Q: A tryptophan lies beside a cluster of acidic side chains at this site on a family 16 glycosyl hydrolase from Micrococcaceae.

The target sequence is: MRTSDRDPKYHPVLILWPNNNTSPNCAEIDYAEGTSDTSKIKFFLHYACSGSNFQTQRAQTIDTTQWHNYAVQWTPSGITGYIDGVPWFTDTDPAHQPTAGMHQTIQLDWFPDGTATKPSQMQVDWVRVYA

The starting binder, a nanobody, is: QVQLVESGGGLVQPGGSLRLSCAASGIIFSISYVGWYRQAPGKQRELVARSDPGGGTEYADSVKGRFTISRDNDKSTVYLQMNSLKPEDTAVYYCNIIYREPSSGLRRESWGQGTQVTVSS

Predicted complex (target, then binder):
């Protein structure tokens, strides 16, 4: 995946999402998410529907205008996130692990604030899924 | 189906305070971006405040230091505490939620019907 020199209001995201994500089984794996800080990429793991303890996260400085391989491994033993084959996120807490089958989505989300937004692109070359 | 119910608007004198509430249903509130926009007559709708799932907040410069956004994930409710109100804060205030559709995970946006806030002497 790579982006153009994007507007900070456009957030690229690569997600594993449960096939039906309803309470009490709230889960989401954002294994690559750009935010308003265009110099970084984030990993979010969401695991609760309510309360103050509902997610963990990691941020990494990276040039998202270059091609990178973003990956996630989800096994019975935990979740590990990778950039270009290098691990940068790990969560092995049994209470945080998704319990349902998941599917992948690719999105470029717009967060308007009333100011002009410059044209922005997200490009994905390939997606591979291993069971 | 997503439903948003706003309350707490009204008429107030300059320097006064109001607390807006927006209760959401039909979505996973904890992972949603929730916020408030406003629209004065003849003007474009503008962002007032937004609360991110991770606790990040964003404010319009015109309200910074006077307005506070907060959220209660257990009640699926977002609040806007509006202090030191000025005549220029007069507008219809809209609850906004950016949520993920439970079946697909695709990001969607939904709006409340609006609540009038009027600041006049």
């Amino acid at each position: 995946m790579r982006t153009s020199d994007r507007d900070p209001k456009y957030h690229p995201v690569l997600i594993l999402w449960p096939n039906n994500n309803t309470s009490p089984n709230c889960a989401e794996i954002d294994y690559a998410e750009g935010t308003s800080d265009t110099s970084k990429i984030k990993f979010f793991l969401h695991y609760a529907c309510s309360g103050s303890n509902f997610q963990t996260q990691r941020a990494q400085t990276i040039d998202t205008t270059q091609w990178h391989n973003y990956a996630v491994q989800w096994t019975p033993s935990g979740i590990t996130g990778y950039i270009d084959g290098v691990p940068w996120f790990t969560d092995t807490d049994p209470a945080h692990q998704p319990t349902a089958g998941m599917h992948q989505t690719i999105q470029l989300d717009w967060f308007p604030d009333g100011t002009a937004t410059k044209p922005s692109q997200m490009q994905v070359d390939w997606v591979r899924v291993y069971a | 189906q997503v439903q948003l119910v706003e309350s707490g608007g009204g008429l107030v004198q300059p320097g006064g305070s109001l607390r807006l509430s927006c209760a959401a249903s039909g979505i996973i509130f904890s992972i949603s971006y929730v916020g408030w926009y406003r629209q004065a007559p003849g003007k474009q709708r503008e962002l007032v405040a937004r609360s991110d799932p991770g606790g990040g907040t964003e404010y319009a410069d015109s309200v910074k230091g006077r307005f506070t956004i907060s959220r209660d994930n257990d009640k699926s409710t977002v609040y806007l505490q509006m202090n030191s109100l000025k005549p220029e804060d007069t507008a219809v205030y809209y609850c906004n939620i950016i949520y993920r559709e439970p079946s697909s995970g695709l990001r969607r946006e939904s709006w409340g019907q609006g609540t009038q806030v009027t600041v006049s002497s």

How should I read the results?

A: All effects on binding described here, like the structures, are computed predictions rather than laboratory measurements. Numbering runs sequentially along each chain, and each step modifies the best design so far and is compared with it.

Q: What does P102Q do in the binder's CDR3?

A: The proline's backbone hydrogen-bonds to target W17 and N21. With glutamine the design ranks better, and the substitution is kept. Q102 only grazes the target, but binder S103 gains a backbone hydrogen bond to target N21, and binder I28 and I31 settle against target C49 and F54, though some other CDR1 contacts go. Removing proline may let the loops seat differently.

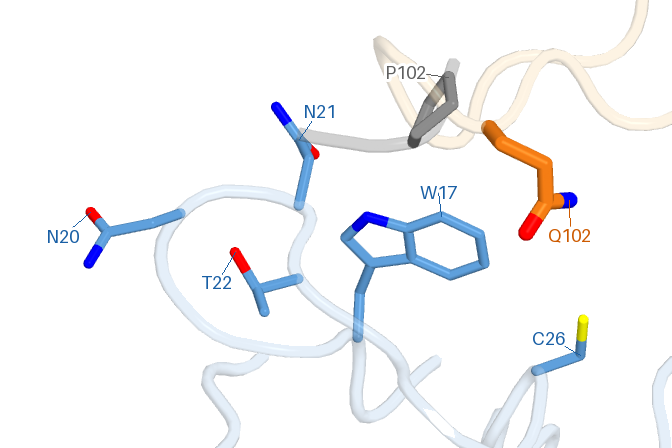
P102Q is shown near target W17 and N21, with the old side chain gray, the new one orange and target residues blue. These views use one predicted model apiece and draw its polar contacts as dashes; the text goes by what most predictions agree on, which may be fewer bonds.

Q: What about S30M, I98T and L106Y together?

A: S30 in CDR1 rests on target F54, while in CDR3, I98 lies against target F111 and L106 brushes target Q107. The combination ranks worse and is dropped. M30 adds target C49 and S50, T98 still meets F111, and Y106 finds no stable partner. Binder I28 and P53 lose some packing, which may contribute, but no single substitution can be blamed.

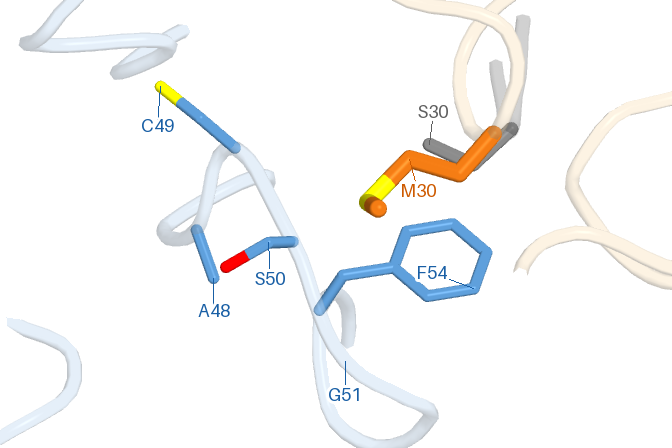
S30M is shown with target C49, S50 and F54.

Q: And I28P in CDR1?

A: I28 sits against target C26 and C49. Predicted binding is essentially unchanged, so isoleucine stays. Proline reaches both cysteines too, suggesting that either nonpolar side chain can cover this patch.

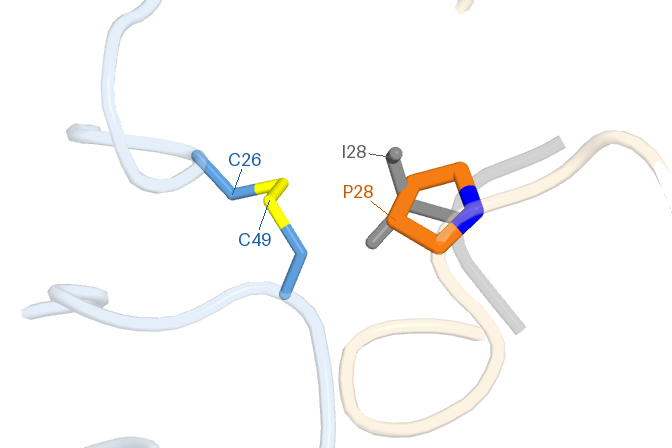
I28P is shown beside target C26 and C49.

Q: How do P53K, L106I and R107N fare?

A: P53 in CDR2 touches target F54. In CDR3, L106 grazes target Q107, and R107 forms salt bridges with target E33 and D109. The result is a far better predicted binder, and all three are carried forward.

K53 forms salt bridges with target D30 and E33, lies along F44 and H46, and hydrogen-bonds to H46 and, through its backbone, Q55. I106 remains peripheral, N107 hydrogen-bonds to target D109, and binder R100 gains a salt bridge to that same acid. Lysine plausibly suits this spot because its hydrocarbon stem can cross the rings while its charged tip reaches the acids, though this step does not isolate it.

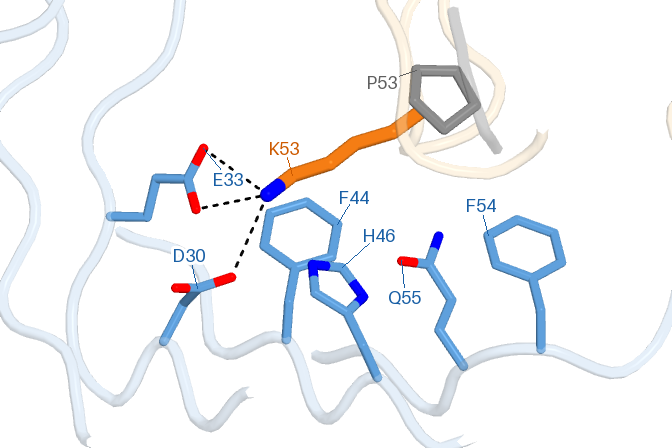
P53K is shown among target D30, E33, F44 and H46.

Q: What happens with K53R, which keeps the charge?

A: It replaces the lysine that engages target D30, E33, F44 and H46. The design ranks far lower, so lysine stays. Arginine keeps both salt bridges and adds one to target E28, but loses H46, while binder R100 and G105 lose their bonds to target D109 and Q107. The broader tip probably disturbs the surrounding fit, so positive charge alone seems insufficient.

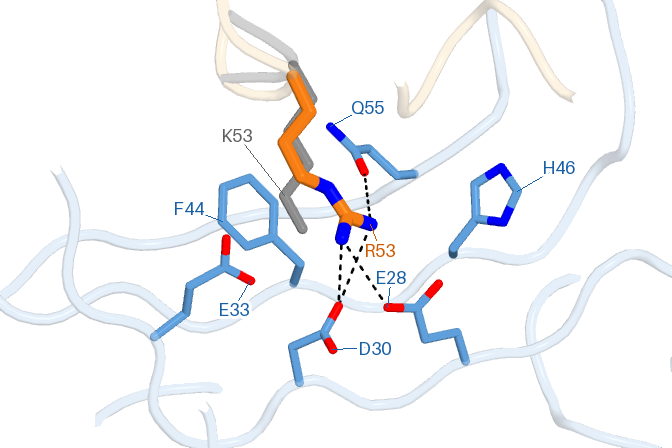
K53R is shown with target E28, D30, E33 and H46.

Q: What comes of S30R, I98T and R100Q?

A: S30 and I98 touch target F54 and F111, while R100 in CDR3 lies on target W17 and pairs with E28 and D109. The predicted effect is strongly negative, and none is kept. R30 adds hydrogen bonds to the target backbone at C49 and G51, and T98 still meets F111. Q100 retains W17 but has no salt bridges. Losing a positive charge among acids is a likely cost, though the other substitutions may share the blame.

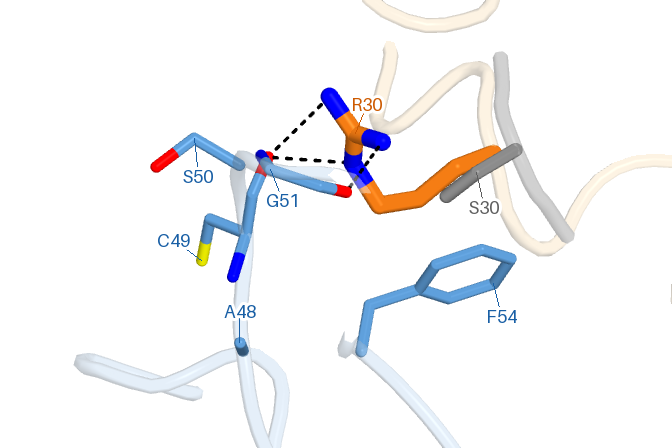
S30R is shown near target C49, G51 and F54.

Q: And I31M, G105N and E109R?

A: I31 in CDR1 contacts target H46 and F54. In CDR3, the G105 backbone bonds to target Q107, and E109 skims target P112. This set ranks far worse and is discarded. M31 trades F54 for target C26, N105 adds target W17 and T105, and R109 makes only glancing contact. Altered packing or the charge reversal could be responsible.

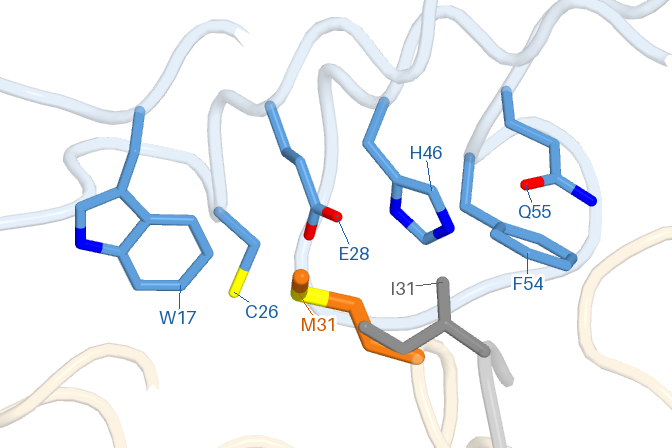
I31M is shown with target C26, H46 and F54.

Q: What if K53R comes with G105R and E109P?

A: K53 holds target D30 and E33, G105 bonds to target Q107, and E109 lies at the edge of target P112. Predicted binding is greatly reduced, and the set is dropped. R53 again adds target E28, this time losing F44. R105 spreads over target W17, T105 and Q107, P109 has no lasting contact, and binder R50 loses its bond to P112. Since K53R is damaging alone, it could account for much of this.

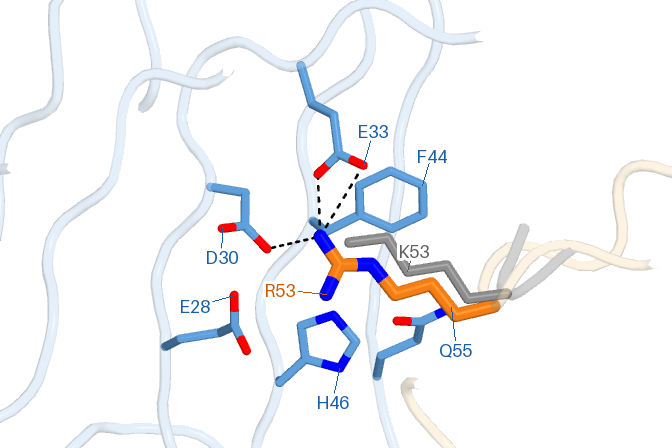
K53R is shown among target E28, D30, E33 and F44.

Q: What does S30A do alone?

A: The serine leans on target F54. The design ranks about the same, so serine stays. Alanine makes the same contact, implying that the hydroxyl contributes little.

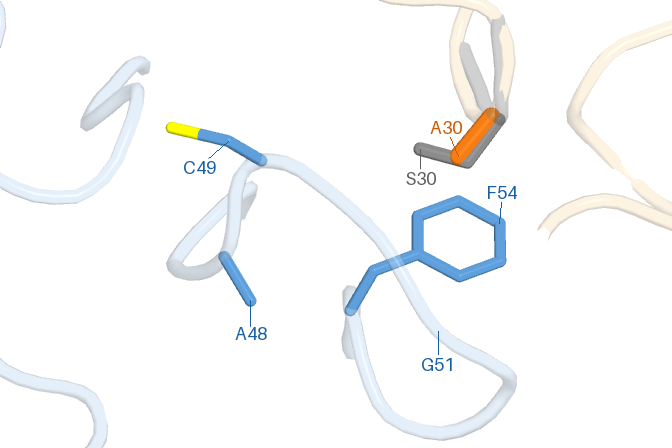
S30A is shown beside target F54.

Q: How about S30K, I98T and S103D?

A: S30 and I98 meet target F54 and F111, and the backbone of S103 in CDR3 bonds to target N21. This is a far poorer predicted binder and is set aside. It cannot be placed reliably on the target, so there are no contacts to explain why.

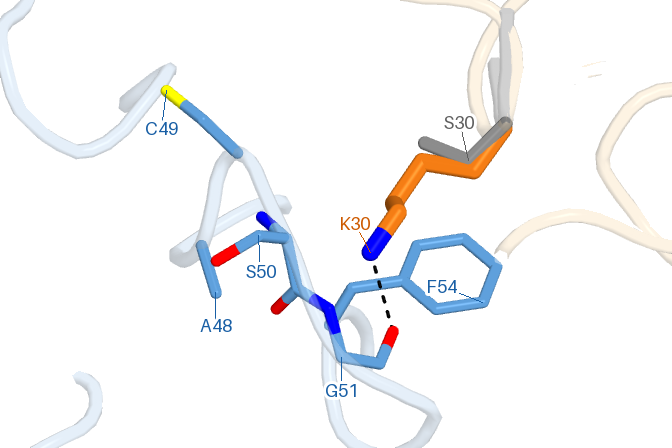
S30K is shown with target C49, S50 and F54.

Q: And I98V by itself?

A: I98 rests against target F111. Valine ranks lower, so isoleucine is retained. V98 still touches the ring, but binder R100 loses its salt bridge to target D109, and binder G105 its bond to target Q107. Isoleucine's extra carbon may help position CDR3, which would also fit the poor showing of the sets containing I98T.

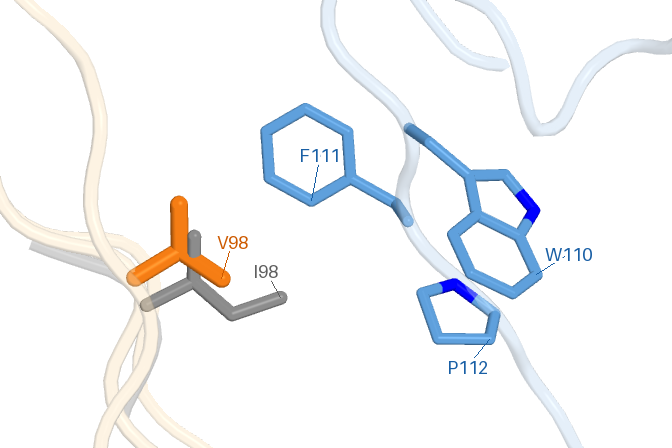
I98V is shown next to target F111.

Q: What does the same shortening do in I106V?

A: I106 makes only slight contact with target Q107. The predicted effect is about neutral, and isoleucine stays. Valine is just as marginal, so there is probably little packing to lose.

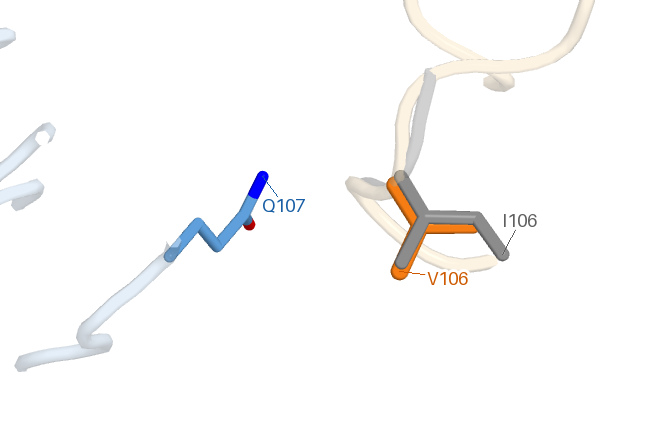
I106V is shown near target Q107.

Q: What about removing a side chain with S30G?

A: S30 still sits on target F54. Predicted binding is improved, and glycine joins the best design so far. G30 hardly reaches F54, but binder framework residue D74 gains hydrogen bonds to the backbone and side chain of target S52. Since alanine makes no real difference, glycine's backbone freedom or minimal size may be what permits the adjustment.

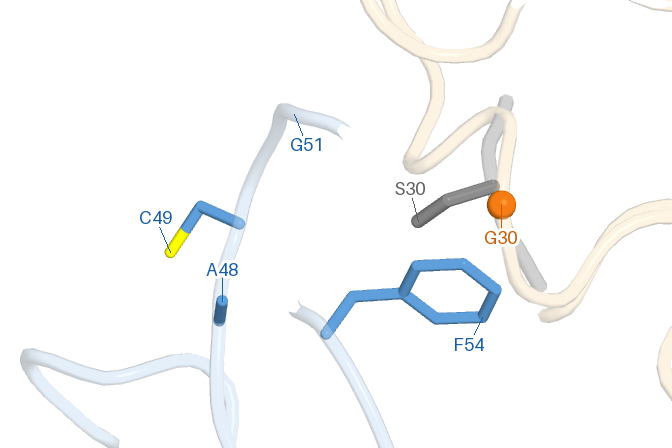
S30G is shown with target G51 and F54.

Q: How does E109V turn out?

A: Binder E109 only brushes target P112. The design ranks far worse, and glutamate stays. Valine has no stable target contact, and binder R100 loses its salt bridge to target D109. Direct contacts hardly explain so large an effect; the glutamate may support the shape of CDR3.

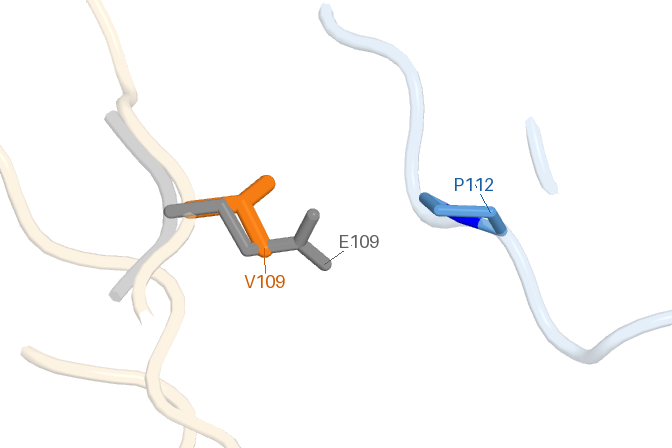
E109V is shown near target P112.

Q: And R50Q in CDR2?

A: R50 hydrogen-bonds to the backbone of target P112. Predicted binding is sharply reduced, so arginine remains. Q50 loses hold of the target, and the hydrogen bonds from binder K53 to target H46 and from binder D74 to the target S52 side chain also go. Arginine's reach probably helps set the binder's orientation.

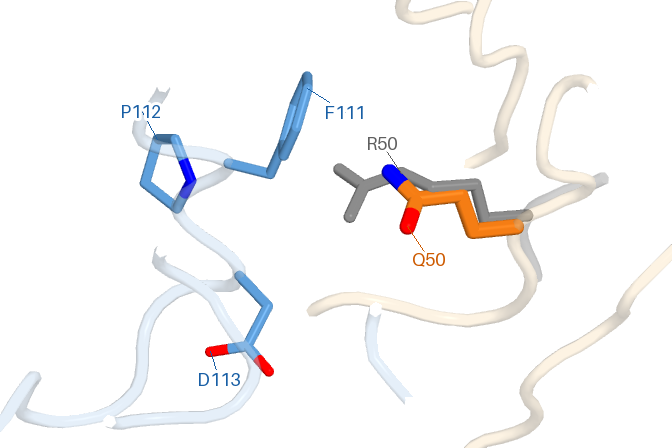
R50Q is shown with target F111, P112 and D113.

Q: What do Y33W, R50W and S104Y give?

A: Y33 in CDR1 contacts target H11 and F111, R50 bonds to target P112, and S104 in CDR3 grazes target N21. The trio ranks far lower and is rejected. W33 keeps only F111, W50 loses the P112 bond, and Y104 merely skims target W17. Binder E58 no longer sits near the like-charged target D113, but any relief is apparently outweighed. The lost bond echoes R50Q, though its share is uncertain.

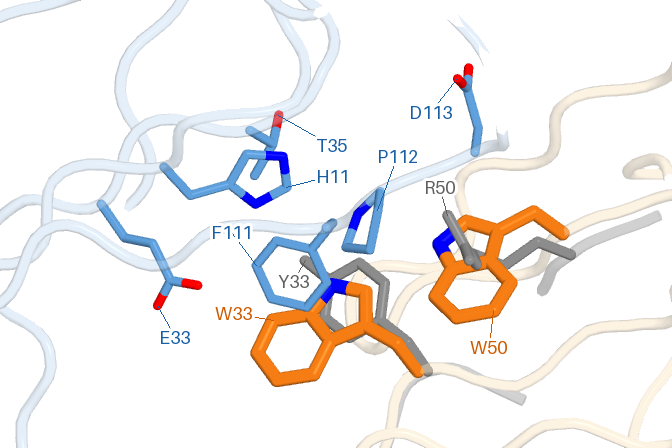
Y33W and R50W are shown with target H11, F111, P112 and D113.

Q: What about I28M, K53Y and Q102I?

A: I28 covers target C26 and C49, K53 pairs with target D30 and E33, and Q102 lightly touches target W17, N21 and C26. The predicted effect is strongly negative, and none is adopted. M28 loses C49, and I102 stays marginal. Y53 lies against target F44, H46 and F54 and hydrogen-bonds to E33, but forms no salt bridges. Aromatic packing probably cannot replace the charge, although all three substitutions may contribute.

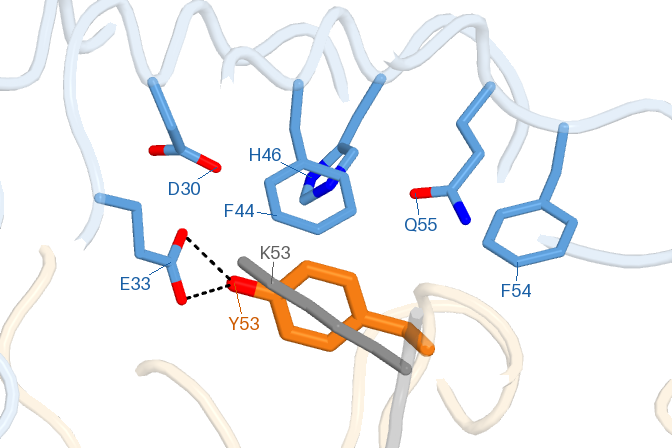
K53Y is shown among target D30, E33, F44, H46 and F54.

Q: Which design is best overall?

A: It carries S30G, P53K, P102Q, L106I and R107N, ranks far better than the start, and has a confidently predicted interface.

Its sequence is: QVQLVESGGGLVQPGGSLRLSCAASGIIFGISYVGWYRQAPGKQRELVARSDKGGGTEYADSVKGRFTISRDNDKSTVYLQMNSLKPEDTAVYYCNIIYREQSSGINRESWGQGTQVTVSS

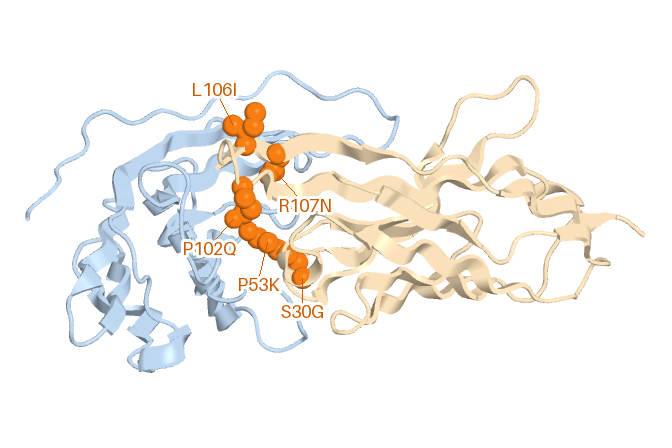
The whole final complex is shown with the target pale blue, the binder pale orange and the side chains that differ from the start as orange spheres.

Q: So what does this target want from a binder?

A: The predictions favor well-fitted positive side chains where target acids lie beside rings: lysine at binder position 53 for target D30, E33, F44 and H46, and arginine at 100 for target E28, D109 and W17. Binder R50 secures the target backbone at P112. Around them, binder I28 covers the target cysteines, I31 meets target H46 and F54, and Y33 and I98 share target F111. Glycine at binder position 30 and glutamine at 102 seem to help indirectly, as does keeping E109.

They disfavor arginine at 53, glutamine at 50, and valine at 98 or 109, and, less certainly, neutral replacements at 53 or 100. Binder positions 28 and 106 tolerate proline and valine, respectively. Extra contacts alone are a poor guide, since several variants gain them and still rank lower.